Client: The target is a ribosomal L7/L12-like protein from Nocardiopsaceae.

Target sequence: MVVAVAGLFDRLLGGSQGPTPLTEEAIDEARLLIAEDKPIQAIKAIREHTGMGLVEAKSVADAIAEGRPVPGAPVANLADRARELRDQDRIADAVRLVATETGMTEDEAARFIGSLD

Starting minibinder: SIERVMRPYHERLLAGGPAEMQRVLRRIHFRYGPEFVRLFVPVAERLLAASSDPAERAKIADQIRFARSLLAQ

A model of the two together, with the target as the first chain:
């Protein structure tokens, strides 16, 4: 198969190494440390979990401390986002999301969404 | 039809080495969820069954083994 692949494939395959995402675990640890008034330890924890630079890690810690949206925070994965929309009775939105992100037809997306637990 | 969506991933993984295969499958698992890794496995099993090239078969078997290891986490 030599058919050109949509941007999904390029995004997934474009990285040099495996992902080092800012996980919920890392955010939760940093949040606890900030609540204990230990922001430098929170920054260190973020850097140890992710490998990000000091400036980026401080930005994350500052966002946590200020109650702002955390830069680079994990979004729910695609299946979880689709399940949430389905469970809210927003079937058309769930189908559109999956079809847009994966290249499935709407019929394929609907069948996939129906199979989710 | 799910095979059509998954085929480009399989083709990319067959072209790359083991480290790239693991990197791609880990990224699918993190970004899209284990449910998409579950879609990958039956397609890979069908491709394995259809392949007669020993080197290709070994690569596909490795893909299935690693995908299943992600699902066991």
């Amino acid at each position: 198969m030599v058919v050109a692949v949509a941007g999904l494939f390029d995004r997934l395959l474009g990285g040099s190494q495996g992902p080092t995402p800012l996980t919920e675990e890392a955010i939760d640890e940093a949040r606890l440390l900030i609540a204990e008034d230990k922001p430098i330890q929170a920054i260190k924890a973020i850097r140890e979990h992710t490998g990000m630079g000091l400036v980026e890690a401080k930005s994350v810690a500052d966002a946590i401390a200020e109650g702002r949206p955390v830069p680079g925070a994990p979004v729910a994965n695609l299946a979880d986002r689709a399940r949430e929309l389905r469970d809210q009775d927003r079937i058309a939105d769930a189908v559109r999301l999956v079809a847009t992100e994966t290249g499935m037809t709407e019929d394929e997306a609907a069948r996939f969404i129906g199979s989710l637990d | 039809s799910i095979e059509r969506v998954m085929r480009p991933y399989h083709e990319r993984l067959l072209a790359g080495g083991p480290a790239e295969m693991q990197r791609v499958l880990r990224r699918i698992h993190f970004r899209y969820g284990p449910e998409f890794v579950r879609l990958f496995v039956p397609v890979a099993e069908r491709l394995l069954a259809a392949s007669s090239d020993p080197a290709e078969r070994a690569k596909i078997a490795d893909q299935i083994r690693f995908a299943r290891s992600l699902l066991a986490q």

Consultant: All structures and outcomes here are computed predictions, untested by experiment.

Client: The first variant has R23F, R31W and G33H. The binder's Arg31 forms a backbone hydrogen bond with target Leu78, while Arg23 grazes target Gln17 and Gly18, and Gly33 grazes target Asn77. Could these substitutions boost predicted binding?

Consultant: No, they are expected to reduce it, so the starting design remains the parent. The variant cannot be placed reliably on the target, which leaves the cause unclear.

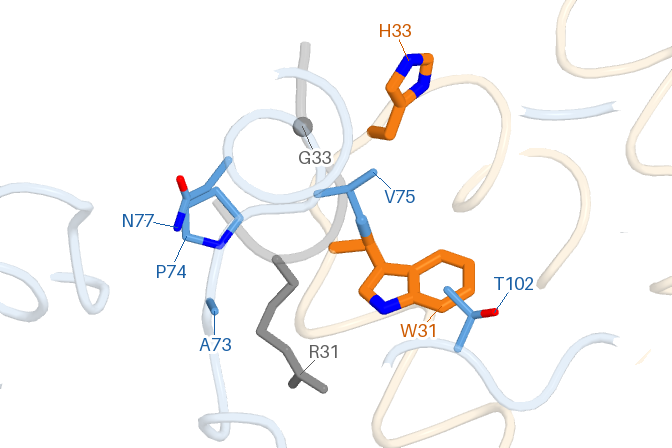
R31W and G33H near target Pro74, Asn77 and Thr102, with old side chains gray, new ones orange and target residues blue. The close-ups each come from a single predicted structure, whose polar contacts are dashed; only those that persist from model to model count as bonds in the text.

Client: In the binder, Arg12 rests on target Leu13, Phe30 brushes target Asn77, and Glu11 has no lasting contact. Do E11Q, R12I and F30I strengthen modelled binding?

Consultant: No, predicted binding gets weaker, and the parent stays. No dependable complex emerges to show which substitution is responsible.

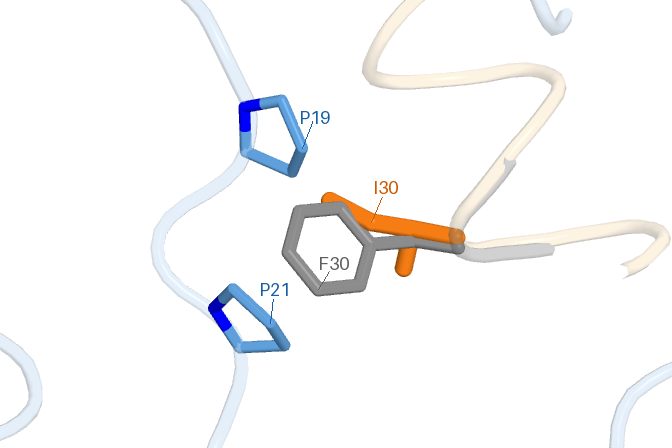
F30I near target Pro19 and Pro21, with the variant laid onto the parent's pose.

Client: What about Q22E with F30D, both in the binder's second helix? Gln22 has no regular partner, and Phe30 only skims target Asn77. Is this variant a stronger predicted binder than the parent?

Consultant: Yes, it is predicted to be stronger and becomes the parent. Glu22 still has no partner and Asp30 still skims target Asn77, so the contacts do not explain the gain.

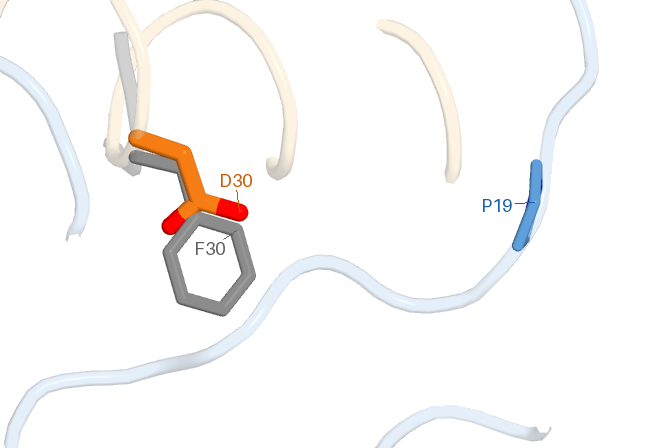
F30D beside target Pro19.

Client: Binder Val5 lies against target Met104. Arg12 now pairs with target Asp10 and leans on target Leu13, and Arg27 grazes target Leu12. Do V5I, R12E and R27E compromise predicted recognition?

Consultant: No, modelled recognition improves, and all three carry forward. Ile5 keeps target Met104, Glu12 loses its contacts, Glu27 settles against target Leu12, and binder Val24 gains target Phe9. Better hydrophobic packing may outweigh the lost salt bridge, though no single substitution can take the credit.

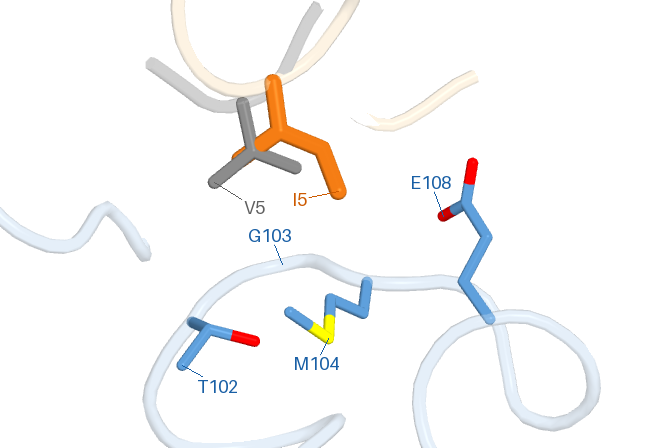
V5I among target Thr102, Gly103, Met104 and Glu108.

Client: Binder Tyr32 sits against target Leu8, Leu78 and Thr102, with backbone hydrogen bonds to Leu78 and Ala79. Binder Asp30 brushes target Asn77, and Glu20 has no stable contact. Could E20I, D30L and Y32V raise predicted affinity?

Consultant: No, it is expected to fall sharply, so the parent stands. The bound position becomes uncertain. Valine may be too short to fill the tyrosine's hydrophobic site, but the other substitutions could contribute.

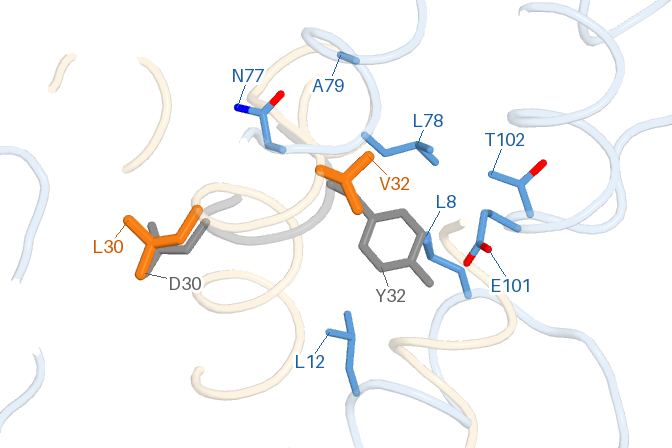
Y32V and D30L near target Leu8, Asn77, Leu78 and Thr102, with the variant laid onto the parent's pose.

Client: The binder's Tyr9, Glu27 and Leu39 touch target Leu8, Leu12 and Phe112, respectively. Do Y9F, E27Q and L39Y strengthen computed binding?

Consultant: No, computed binding gets much weaker, and none is kept. A contact on each of three helices changes at once, and without a trustworthy complex their effects cannot be separated.

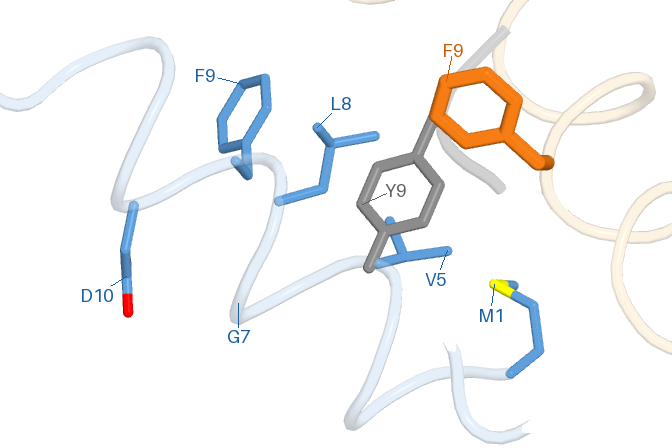
Y9F near target Val5, Leu8 and Phe9.

Client: Binder Phe36 nestles among target Leu78, Ala79, Thr102 and Phe112. Binder Ile2 just reaches target Met104 and Glu108, while binder Leu13 makes no lasting contact. Is the I2V, L13F, F36L variant expected to bind more strongly than the parent?

Consultant: No, it is predicted to be far weaker, with no clear placement, and is set aside. Leucine is hydrophobic but smaller than phenylalanine, so it may leave the site around binder position 36 underfilled.

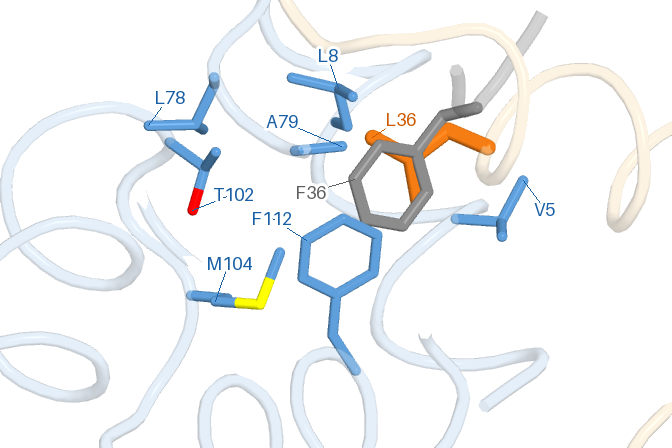
F36L among target Leu78, Ala79, Thr102 and Phe112.

Client: Binder Glu27 rests on target Leu12, and binder Leu39 on target Phe112. Do E27R and L39A compromise modelled recognition?

Consultant: Yes, predicted recognition suffers, and the parent is retained. The binder shifts and Arg27 forms a salt bridge with target Asp10, but Ala39 no longer reaches target Phe112 and binder Tyr32 loses target Leu8. The new charge pair apparently fails to repay the lost packing.

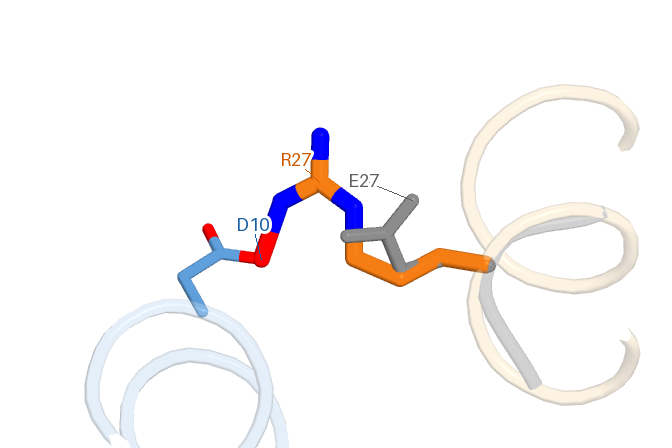
E27R beside target Asp10, with the parent laid onto the new pose.

Client: Binder Arg4 forms a salt bridge with target Glu108, while Tyr9 and Glu27 lie on target Leu8 and Leu12. Could R4A, Y9F and E27R boost predicted binding?

Consultant: No, they are expected to reduce it greatly, so the parent is unchanged. There is no reliable structure to inspect. Alanine cannot keep the salt bridge, which may account for part of the loss.

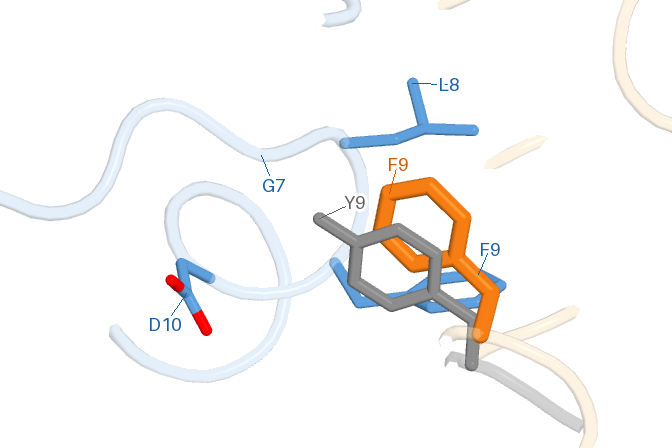
Y9F near target Leu8, Phe9 and Asp10, with the variant laid onto the parent's pose.

Client: Binder Tyr9 touches target Leu8, and Glu12 has no regular partner. Binder Arg31 leans on target Leu12 and bonds backbone to backbone with target Leu78. Do Y9V, E12R and R31H strengthen modelled binding?

Consultant: Yes, predicted binding strengthens, making this the parent. The binder repositions: Val9 meets target Phe9, His31 keeps the backbone bond, and Arg12 finds no lasting contact. Binder Tyr32 trades target Leu8 for Phe9, which binder Val24 loses. Smaller side chains at 9 and 31 may allow better seating, though the contacts give no clear explanation.

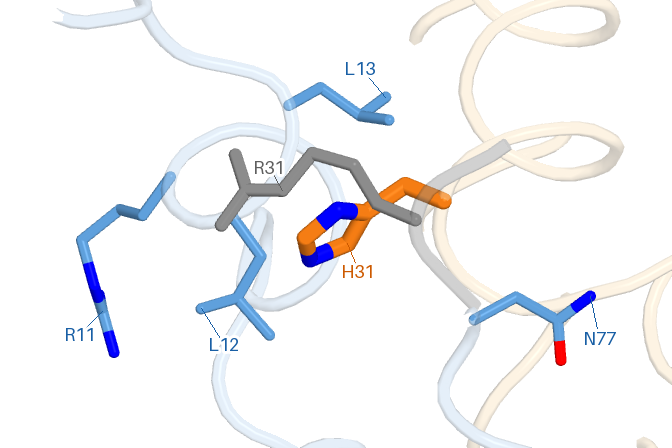
R31H near target Arg11, Leu12, Leu13 and Asn77.

Client: Binder Arg4 now bonds to the target's Gly103 backbone as well as Glu108. Binder Met6 touches target Phe9, and Phe36 still sits among target Leu78, Ala79, Thr102 and Phe112. Is the R4Y, M6F, F36T variant a stronger predicted binder?

Consultant: No, it is modelled as far weaker, with an uncertain bound position, and is dropped. Tyrosine lacks arginine's charge, and small, polar threonine is a poor stand-in for an aromatic ring. Either could matter, as could the added bulk at position 6.

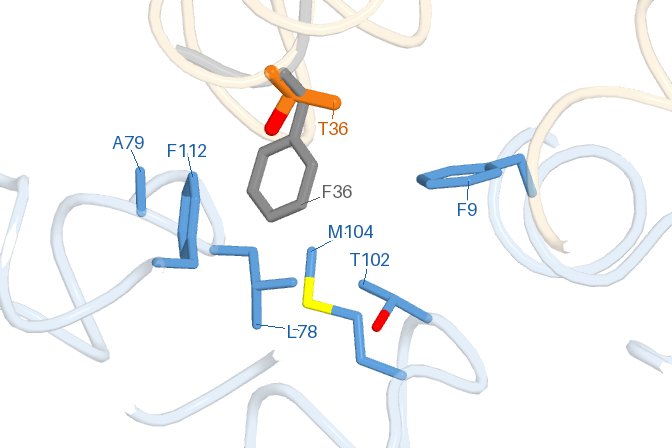
F36T among target Leu78, Ala79, Thr102 and Phe112, with the variant laid onto the parent's pose.

Client: In this parent, Leu25 and Glu27 have no stable target contacts, and Ile2 only grazes target Met104 and Glu108. Do I2V, L25I and E27L compromise predicted recognition?

Consultant: No, predicted recognition improves greatly, and all three carry forward. Leu27 tucks against target Leu13, Pro21, Leu22 and Thr23. Neighbouring binder Arg26 gains contact with target Thr23 and a salt bridge with target Glu25. Val2 and Ile25 make no lasting contact, so the likeliest explanation is that leucine suits this largely nonpolar patch better than charged glutamate, although E27L is not tested alone.

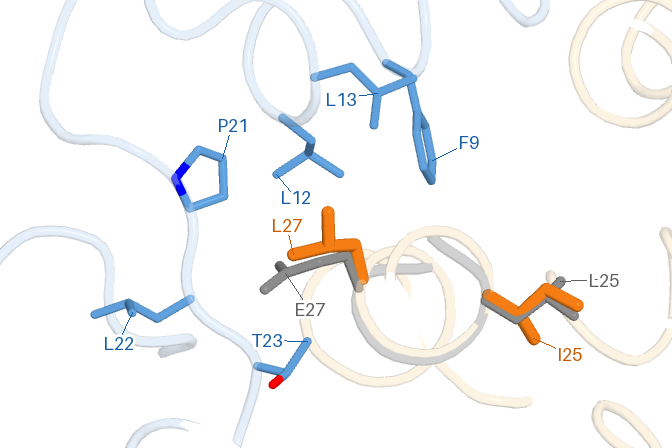
E27L and L25I near target Leu13, Pro21, Leu22 and Thr23, with the earlier binder laid onto the new pose.

Client: Binder Leu27 occupies that patch, while Pro8 and Val9 have no steady partners. Could P8A, V9F and L27E raise computed affinity?

Consultant: No, it is expected to drop steeply, so the parent stays. The binder shifts, Glu27 touches only target Leu12, and Ala8 remains unengaged. Binder Arg4 loses its bonds, and Arg26 leaves target Thr23. Binder Phe9 gains target Phe9 and Leu13, and Val2 gains target Met104 and Glu108, but these seem too little to compensate.

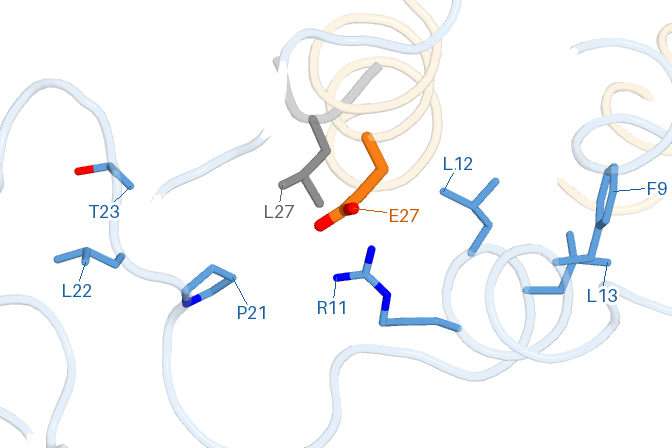
L27E near target Leu12, Leu13, Pro21, Leu22 and Thr23.

Client: Binder His31 now touches target Leu12, Pro21 and Pro74 and hydrogen bonds to the target backbone at Leu22 and Leu78. Binder Leu27 holds its patch, and Pro8 is free. Do P8R, L27A and H31S strengthen predicted binding?

Consultant: No, modelled binding gets far weaker, and the parent is kept. Arg8 finds no partner. Ala27 and Ser31 pack only against target Leu12, though the backbone bond to target Leu78 survives. Binder Arg26 loses packing and Arg4 its salt bridge, while Val2 and Ile5 pick up target Glu108 and Gly103. The shortened side chains probably cannot hold the target loop around Pro21.

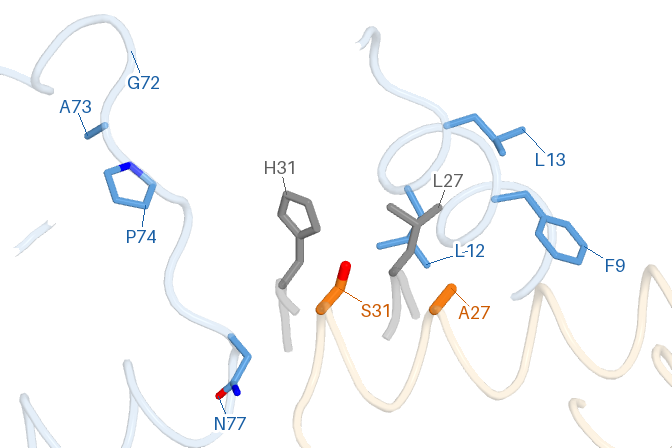
H31S and L27A near target Leu12, Leu13, Pro74 and Asn77.

Client: Binder Ile5 rests on target Met104, Val9 lacks a regular contact, and Leu27 sits between target Leu13 and that loop. Is the I5V, V9Y, L27E variant predicted to bind more strongly than the parent?

Consultant: No, the prediction is far weaker binding, and it is discarded. Its placement is unresolved, but the result again fits a penalty for putting a charge where Leu27 packs.

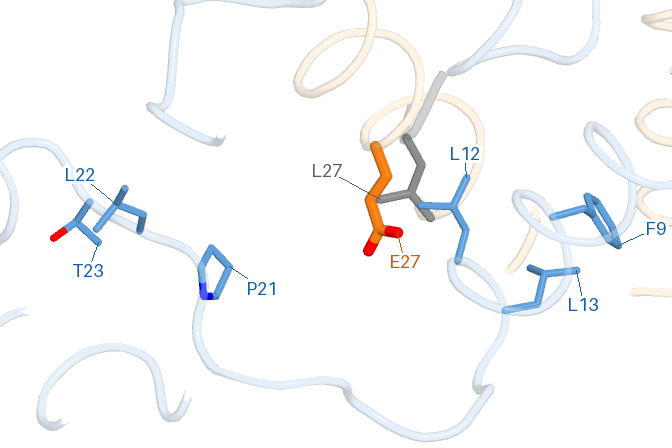
L27E beside target Phe9, Leu13, Pro21 and Leu22.

Client: Binder Asp30 touches target Pro74 and Glu24, bonding to the Glu24 backbone despite their like charges. Binder Tyr32 contacts target Leu8, Phe9, Leu12 and Leu78, and bonds to the target backbone at Leu8, Leu78, Ala79 and Glu101. Do D30N and Y32V compromise modelled recognition?

Consultant: Yes, predicted recognition is severely compromised, and the parent remains. No convincing complex forms. Asparagine should ease the charge repulsion, so losing the tyrosine's ring and hydroxyl is the likelier cause, consistent with the earlier Y32V variant.

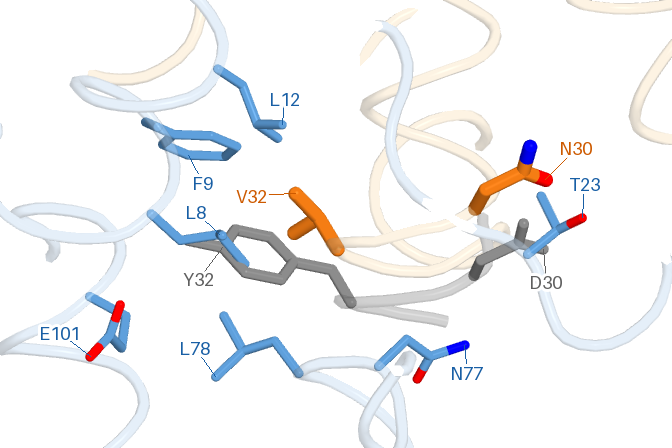
Y32V and D30N near target Leu8, Phe9, Leu12, Leu78 and Glu101.

Client: Which design is best overall?

Consultant: The one produced by I2V, L25I and E27L, which is predicted to bind far better than the start. Its net substitutions are I2V, V5I, Y9V, Q22E, L25I, R27L, F30D and R31H.

Final sequence: SVERIMRPVHERLLAGGPAEMERVIRLIHDHYGPEFVRLFVPVAERLLAASSDPAERAKIADQIRFARSLLAQ

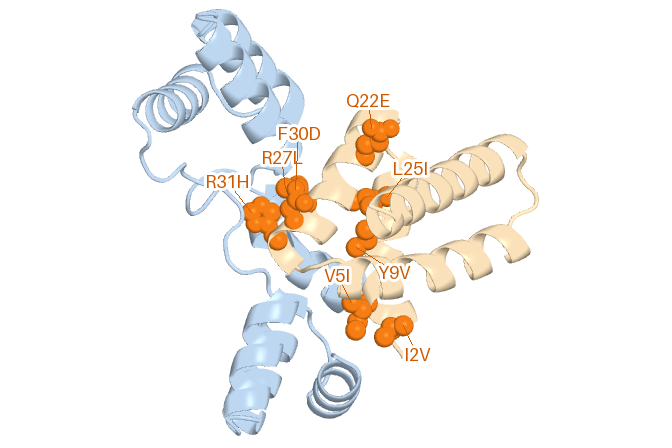
The final complex, with the target pale blue, the binder pale orange and side chains that differ from the start as orange spheres.

Client: What does this target want from a binder?

Consultant: The predictions favor a hydrophobic centre on the binder's second and third helices, though every variant combines substitutions, so individual roles are inferred. Position 27 suits a nonpolar side chain of leucine's size, reaching target Leu13 and the loop from Pro21 to Thr23. Binder His31 adds packing and a hydrogen bond to that loop. Position 32 suits tyrosine, which both packs against the target's first helix and hydrogen bonds, while the backbone at 31 and 32 pairs with target Leu78 and Ala79. An aromatic Phe36 and an aliphatic Leu39 cover the surface around target Phe112.

Around this centre, the favored design places binder Ile5 on target Met104, and binder Val24 and Ile28 on target Phe9. Charges complement each other at the edges, with binder Arg4, Arg26 and Glu35 facing target Glu108, Glu25 and Arg83, respectively.

The predictions argue against shrinking binder Tyr32, Phe36 or Leu39, cutting His31 down to serine, removing the charge of Arg4, or replacing Leu27 with glutamate or alanine.